# Side-chain changes in a minibinder against a flavin reductase family protein

A phenylalanine on one strand of the target, a flavin reductase family protein, marked a largely nonpolar patch in the modelled binding site. The site also took in proline-containing loops and several basic side chains. The binder was a 93-residue minibinder with three helices.

Target sequence: MQRSIEAAEGAAMPSVQQGSPRTLEARQFRDVLGSFTTGVVVVTTLGEDGRPIGLTVNSFNSVSLDPPLILWSLALKSPSLAAFRQHAYFAINILAEDQEPLCRQFATPSSDKFANIRFDRGVTGVPVLHATAAYLECRAFARYPGGDHEIHVGEVMAVHDHGAAPLVFHRGSVRRLIQH

Starting binder sequence: KNYAGATQEEMLELLEELAEELEELLEELEAYGDEADEDDVEDIEDTYEDGVEAAEDLEEAIENGEDLGSEWFAFEELNDGIFAAKQILKRLR

A model of the two together, with the target as the first chain:
Amino acid sequence: MQRSIEAAEGAAMPSVQQGSPRTLEARQFRDVLGSFTTGVVVVTTLGEDGRPIGLTVNSFNSVSLDPPLILWSLALKSPSLAAFRQHAYFAINILAEDQEPLCRQFATPSSDKFANIRFDRGVTGVPVLHATAAYLECRAFARYPGGDHEIHVGEVMAVHDHGAAPLVFHRGSVRRLIQH
Amino acid sequence: KNYAGATQEEMLELLEELAEELEELLEELEAYGDEADEDDVEDIEDTYEDGVEAAEDLEEAIENGEDLGSEWFAFEELNDGIFAAKQILKRLR
Repeated sequence: MQRSIEAAEGAAMPSVQQGSPRTLEARQFRDVLGSFTTGVVVVTTLGEDGRPIGLTVNSFNSVSLDPPLILWSLALKSPSLAAFRQHAYFAINILAEDQEPLCRQFATPSSDKFANIRFDRGVTGVPVLHATAAYLECRAFARYPGGDHEIHVGEVMAVHDHGAAPLVFHRGSVRRLIQH
Repeated sequence: KNYAGATQEEMLELLEELAEELEELLEELEAYGDEADEDDVEDIEDTYEDGVEAAEDLEEAIENGEDLGSEWFAFEELNDGIFAAKQILKRLR
């Protein structure tokens, strides 16, 4: 039985000690992370009152085939944290190349992010956005601490592939795949 | 407001509004002095500074005719900071 990194054991980190050399320039770190190209996703769920909740992230990745697991991370300061901790399901909406407007809409704070947005309810009841490249419906599986973020693991319950080319995120910019 | 069709200039205005709101909340937090946790206030100050830098980067892109397309991290970060500041103030008031 192989264990991944032992984050689930909740290793107690010591308090910061005087003189610890822990400096890493945040701008340099962000710049290096930007060289790793990702897709763009909107993660959706339901709030306590059944209202749709969603936000744009690029922290999505695969974890396991059996069981079928994925992960993403959510800032601990996020106003959406409670909803994603409490609701049993969420969806990963992988944006298509022509969906930069959705990327912007779900990244921008507003009183109703779903205003004039086309979506359905999936088999789990969570919002699934129209015309995406693909979407996955997940059951909340596990959560792990990740510094100023929380790692959320979902077990994939359903997948839908629309075959569209994806929206790409690279070096802080949204882009399209190059095709010949 | 629906931002799906927003221009970069409209997004800059929003970014500046969020930064201004966070600055006002920081001033209120600082007025509480030692009653506000120093590390919390410092974290929110860092968030504000990052948001101001993002607004400056977007303004420069607009002037150069560039499309960053990626300032969405700054909106999320500023909104998270505003939410955190409001939660702290709620406990202090």

All structures and binding outcomes here were computed, and only experiments could confirm them. Each design was made from, and compared with, the best one so far, called the working design.

## 1. W72I

Binder W72, on helix 3, lay against target T56, V57, N58, C103, A107 and F169. With isoleucine in its place, the design came out far ahead in the prediction and became the working design.

I72 covered a smaller patch, target R104 and A107, while binder F73 gained contact with target V57 and binder E76 formed a salt bridge with target K113. The bulky indole may have kept its neighbours from settling onto the surface, a reminder that the side chain touching the most residues is not always the best fit.

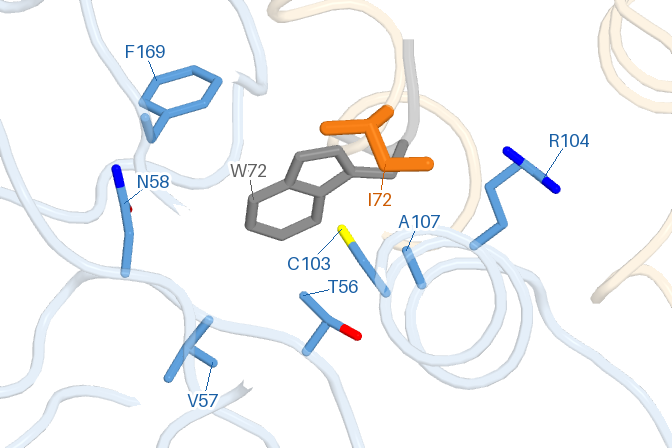
W72I, with the old side chain in gray, the new one in orange, and target residues including C103, R104, A107 and F169 in blue. In every panel, a dashed line is a polar contact in that particular model; the text counts only contacts that most of the models share.

## 2. N2M

In the binder's N-terminal loop, N2 made a hydrogen bond to the backbone of target A115. The methionine variant scored far below the working design and was set aside.

M2 only grazed target T108, and binder Y3 and A4 lost their backbone hydrogen bonds to target Q105. Methionine lacks asparagine's polar amide, but these local losses need not explain so large a drop.

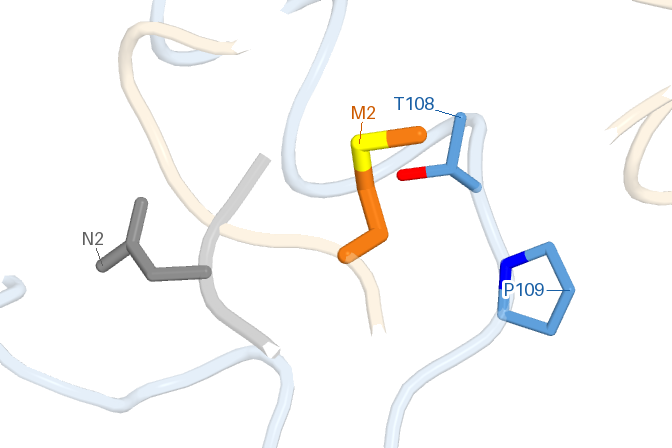
N2M near target T108 and P109, with the old binder laid onto the new pose.

## 3. F75S

Serine replaced binder F75, a helix 3 residue that rested on target T108. The prediction was essentially unchanged, and the working design stayed as it was.

S75 lay against target P109, while binder N2, Y3 and A4 lost hydrogen bonds to the target. An aromatic ring appeared to be dispensable here.

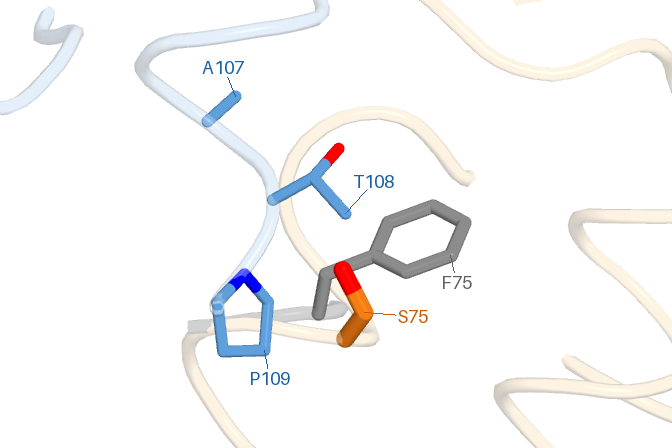
F75S beside target A107, T108 and P109.

## 4. E76Q

Binder E76, on helix 3, touched target A107 and formed a salt bridge with target K113. The glutamine variant scored level with the working design and did not replace it.

Q76 stayed against target A107, made a backbone-to-backbone hydrogen bond with it, and also bonded to the backbone of target T56. Binder A4 lost its bond to target Q105. An amide can donate hydrogen bonds where a carboxylate cannot, which may have offset the lost ion pair.

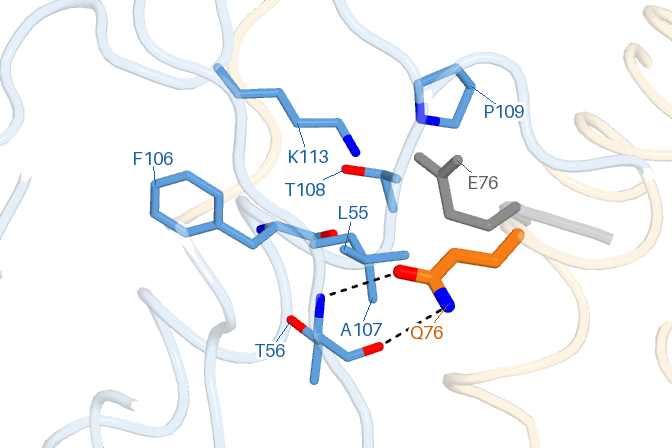
E76Q among target L55, T56, A107 and K113.

## 5. E77Y

Binder E77, on helix 3, had no consistent partner on the target. Changing it to tyrosine made the design far less likely to bind, by the model, and the change was dropped.

No reliable pose emerged, so contacts could not explain the result. Losing a negative charge near target R30, or adding a bulky ring, may have been responsible.

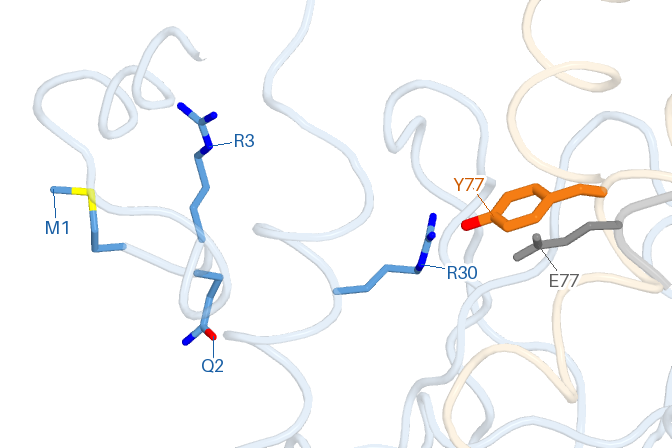
E77Y with target M1, Q2, R3 and R30.

## 6. G5N

G5, in the binder's N-terminal loop, only brushed target R104. Asparagine at this position outperformed glycine in silico, and the working design now carried W72I + G5N.

N5 lightly touched target P101 and R104. Hydrogen bonds from binder N2 to target A115, and from binder Y3 and A4 to target Q105, disappeared, so the contacts offered no clear reason for the gain. The same bonds had been lost with N2M, suggesting that they were not the main cause of that drop.

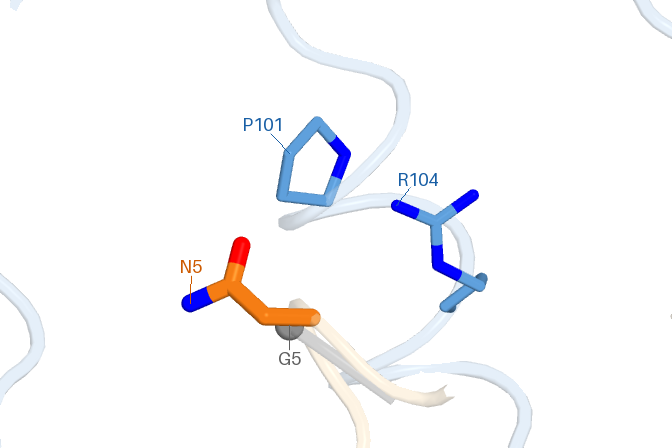
G5N next to target P101 and R104.

## 7. D67K

This change reversed the charge of binder D67, which sat in the loop before helix 3 without lasting target contact. The design came out even in the prediction and was not adopted.

K67 likewise found no stable partner, consistent with a side chain facing solvent in this pose.

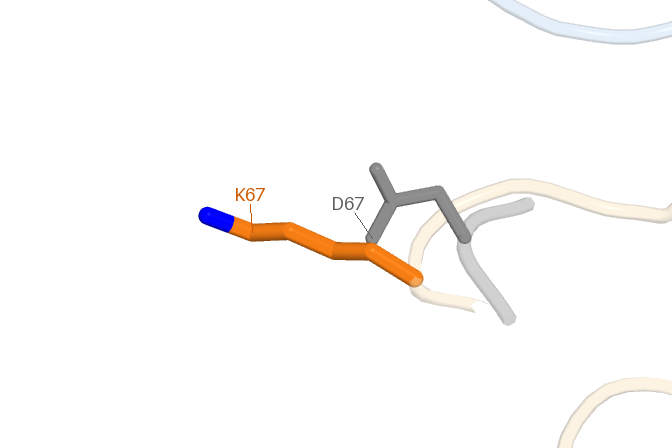
D67K, with no target residue close enough to be drawn.

## 8. N2Y + D80A + A84G

Binder N2 now skimmed target Q105, A115 and N116. On helix 3, binder D80 lay against target K77 and S78, and binder A84 against target K77. Together, the three changes scored far below the working design and were discarded.

The binder could not be placed with confidence. Trimming both neighbours of target K77 may have loosened that contact, and glycine tends to destabilize helices, but no single change could be blamed.

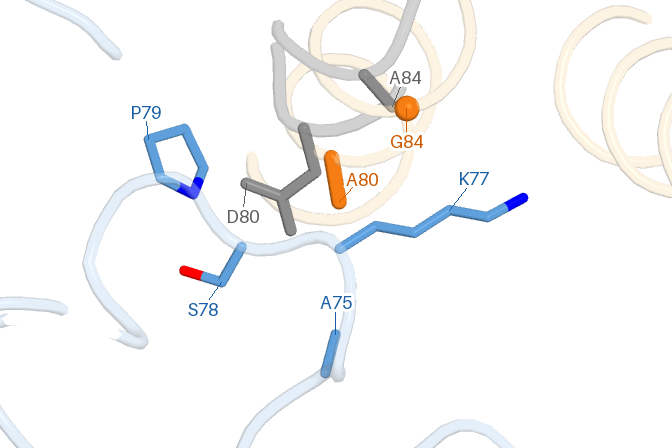
D80A and A84G beside target A75, K77, S78 and P79.

## 9. F83V

Binder F83, on helix 3, rested against target P79. With valine there, the design came out behind in the prediction, so phenylalanine stayed.

V83 scarcely reached the proline. Binder D43 lost its salt bridge with target K77, and binder D67 came close to the like-charged target E100. Aromatic rings stack well on proline, and valine was probably a poor substitute for that broad face.

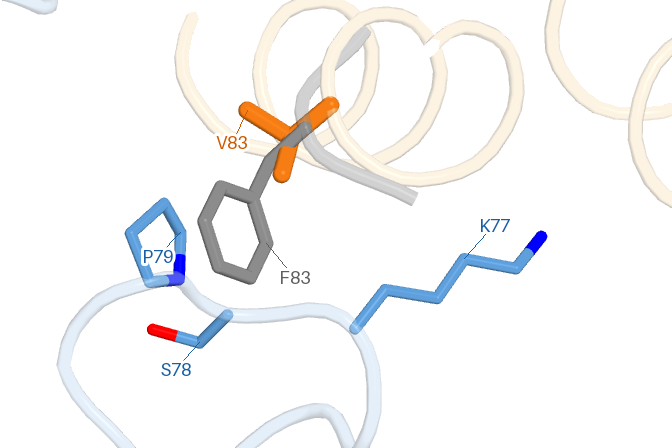
F83V facing target K77, S78 and P79.

## 10. D80L

Leucine replaced binder D80, the helix 3 residue next to target K77 and S78. The variant underperformed in silico by a wide margin and was not kept.

The model gave no dependable pose. Leucine is branched like aspartate but nonpolar, and it probably suited the neighbouring lysine and serine poorly.

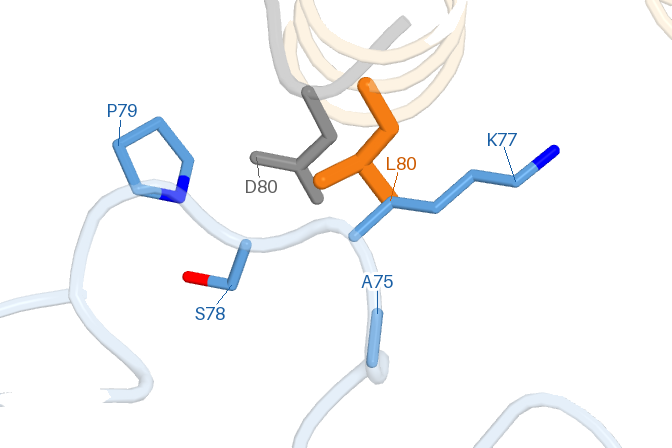
D80L near target K77, S78 and P79.

## 11. N79M

On helix 3, binder N79 sat against target P109. By the model, the methionine variant was much less likely to bind, and asparagine was retained.

Its placement on the target was too uncertain to read contacts from. One possibility was that the longer side chain did not fit where the helix met the target loop.

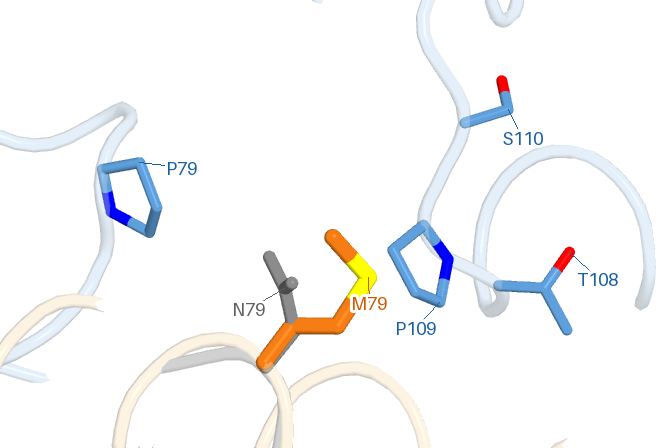
N79M near target T108, P109 and S110, with the variant laid onto the earlier design's pose.

## 12. A6E + L14A + I72M

Binder A6, in the N-terminal loop, grazed target R104. Binder L14, on helix 1, leaned on target T108, and binder I72, on helix 3, met target R104 and A107. The combination came out far behind in the prediction and was abandoned.

No well-defined complex resulted. Lost nonpolar packing at position 14 or a poorer fit at position 72 could have contributed, but the three effects could not be separated.

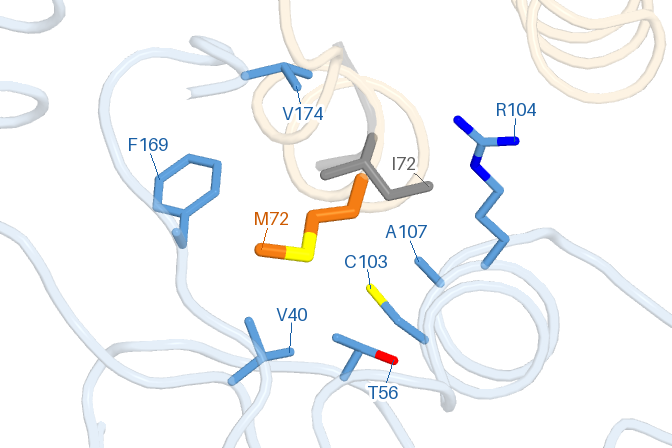
I72M among target C103, R104, A107 and F169.

## 13. D80H

Binder D80, which met target K77 and S78 from helix 3, was changed to histidine. This design scored far below the working design, which kept its aspartate.

H80 still touched both residues and also reached target P79, but the salt bridge between binder D43 and target K77 was lost. Taken with D80L, this suggested that the position needed a small, negatively charged group near the lysine, and that contact alone was insufficient.

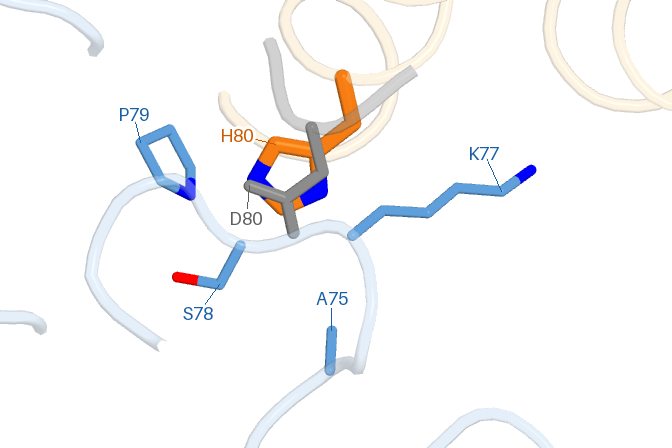
D80H with target A75, K77, S78 and P79.

## 14. D57Y

On helix 2, binder D57 formed a salt bridge with target R27. Tyrosine left the design about as likely to bind, by the model, and was not carried forward.

Y57 lay along target R27 and hydrogen-bonded to it, while binder E53 lost its own salt bridge to that arginine. Arginine pairs well with both acids and aromatic rings, so one interaction may simply have replaced another.

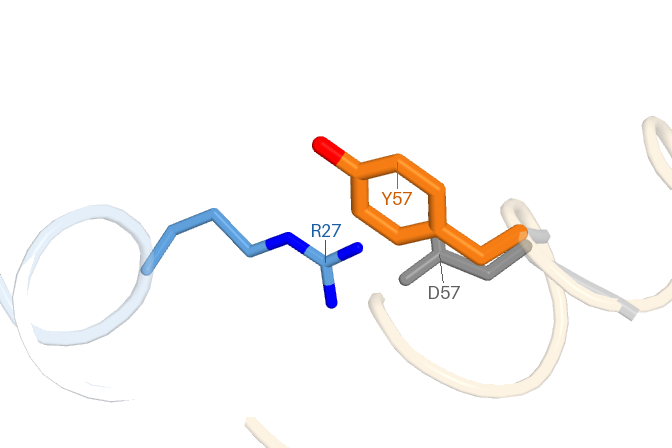
D57Y beside target R27.

## 15. F83E

Glutamate replaced binder F83, the helix 3 ring lying on target P79. The design underperformed heavily in silico, and the change was rejected.

E83 held no persistent target contact. Binder D80 also parted from target S78, and binder A84 from target K77. Despite the nearby lysine, a charged group apparently could not stand in for nonpolar packing on the proline.

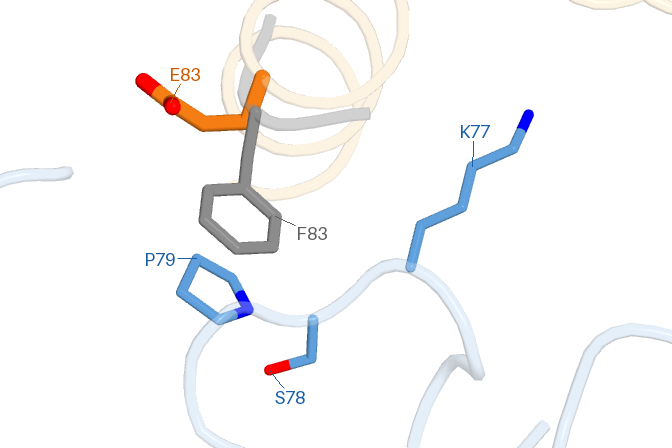
F83E near target K77, S78 and P79.

## 16. K1H + F73A + E76K

K1, at the binder's N terminus, brushed target S110. On helix 3, binder F73 nestled against target T56, V57, N58 and F169, while binder E76 touched target A107 and paired with target K113. The triple change scored far below the working design and went no further.

No trustworthy pose was obtained. Removing the ring probably left the nonpolar patch uncovered, and the new lysine may have repelled target K113, although neither change was tested alone.

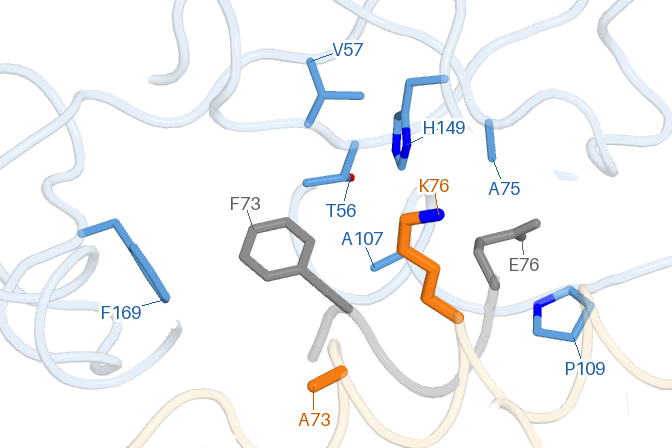
E76K and F73A near target T56, V57, A107 and F169, with the variant laid onto the earlier design's pose.

## 17. F83I

Binder F83, the helix 3 partner of target P79, was changed to isoleucine. The prediction put this design far behind, and F83 remained.

I83 made only glancing contact with the proline. Binder D43 and A84 lost their interactions with target K77, and binder D80 no longer met target S78. With valine and glutamate also behind, the position seemed to need the reach and flat face of a ring, beyond simple hydrophobicity.

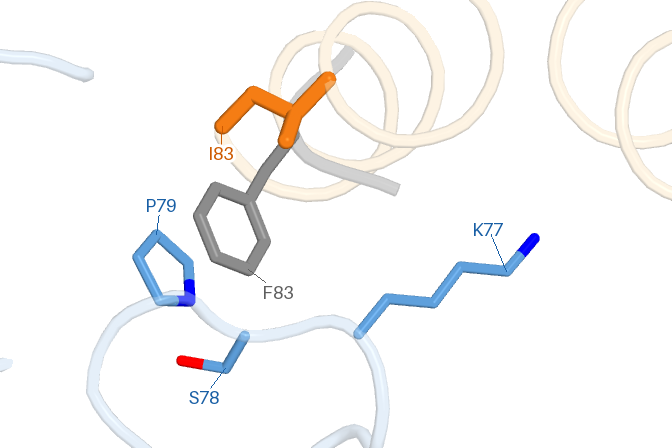
F83I facing target K77, S78 and P79.

## 18. D67K + F75S + E76Q

Binder D67, in the loop before helix 3, had no regular target partner. Within that helix, binder F75 rested on target T108, and binder E76 engaged target A107 and K113. Combined, the three changes came out far ahead in the prediction and entered the working design, although each had been neutral alone.

K67 now formed a salt bridge with target E100 and a backbone hydrogen bond to target S173. Binder S75 bonded to the backbone of target A107. Binder Q76 lay against target L55 and A107 and bonded to the backbones of target T56 and A107. Elsewhere, binder G69 gained a main-chain hydrogen bond with target G172, binder L14 reached target P109, and binder I72 traded target A107 for C103.

The smaller serine and neutral glutamine may together have let helix 3 settle so that the lysine could reach its partner. No one change could be credited with the gain.

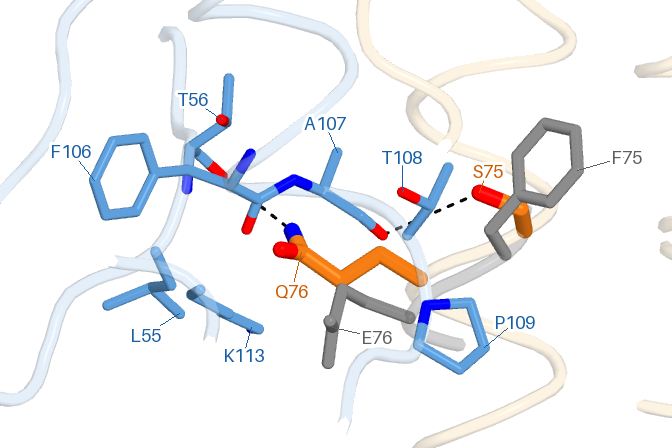
E76Q and F75S among target L55, T56, A107, T108 and K113.

## The best design and what the target favored

Design 18 was the best overall. It carried G5N + D67K + W72I + F75S + E76Q, scored far above the starting binder, and had a confidently predicted interface.

Final binder sequence: KNYANATQEEMLELLEELAEELEELLEELEAYGDEADEDDVEDIEDTYEDGVEAAEDLEEAIENGEKLGSEIFASQELNDGIFAAKQILKRLR

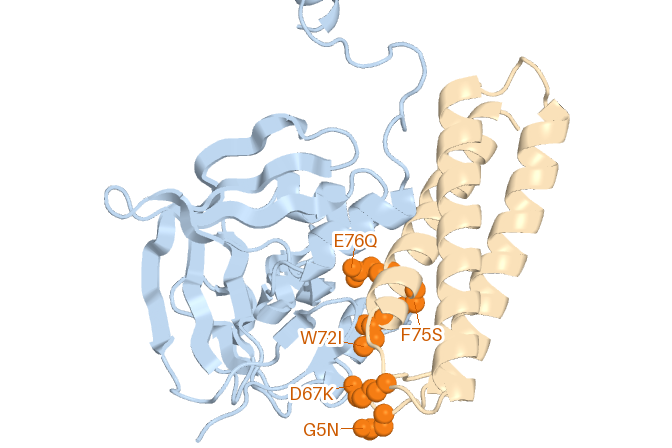
The whole final complex, with the target in pale blue, the binder in pale orange, and side chains that differ from the start as orange spheres.

The predictions favored an interface carried by binder helix 3. Isoleucine was preferred to tryptophan at position 72, beside an aromatic F73 covering target T56, V57, N58 and F169. Farther along, the model favored asparagine at 79 against target P109, aspartate at 80 beside target K77, and phenylalanine at 83 on target P79. It also favored glutamate at 77, which paired with target R30 in the final complex. Serine at 75 and glutamine at 76, both bonding to target backbone, helped as a set with lysine at 67.

Around this core, binder M11, L14 and L18 on helix 1 supplied nonpolar contacts along target R104, T108 and P109. Acidic residues on helix 2 met target R22, R27, R30 and K77, although position 57 tolerated tyrosine. Asparagine was preferred to glycine at binder position 5, for unclear reasons.

The predictions argued against methionine at binder position 2 or 79, tyrosine at 77, leucine or histidine at 80, and branched aliphatic or acidic residues at 83. Overall, they favored a helix with compact side chains at 72 and 75, rings at 73 and 83, and acids facing the target's basic residues.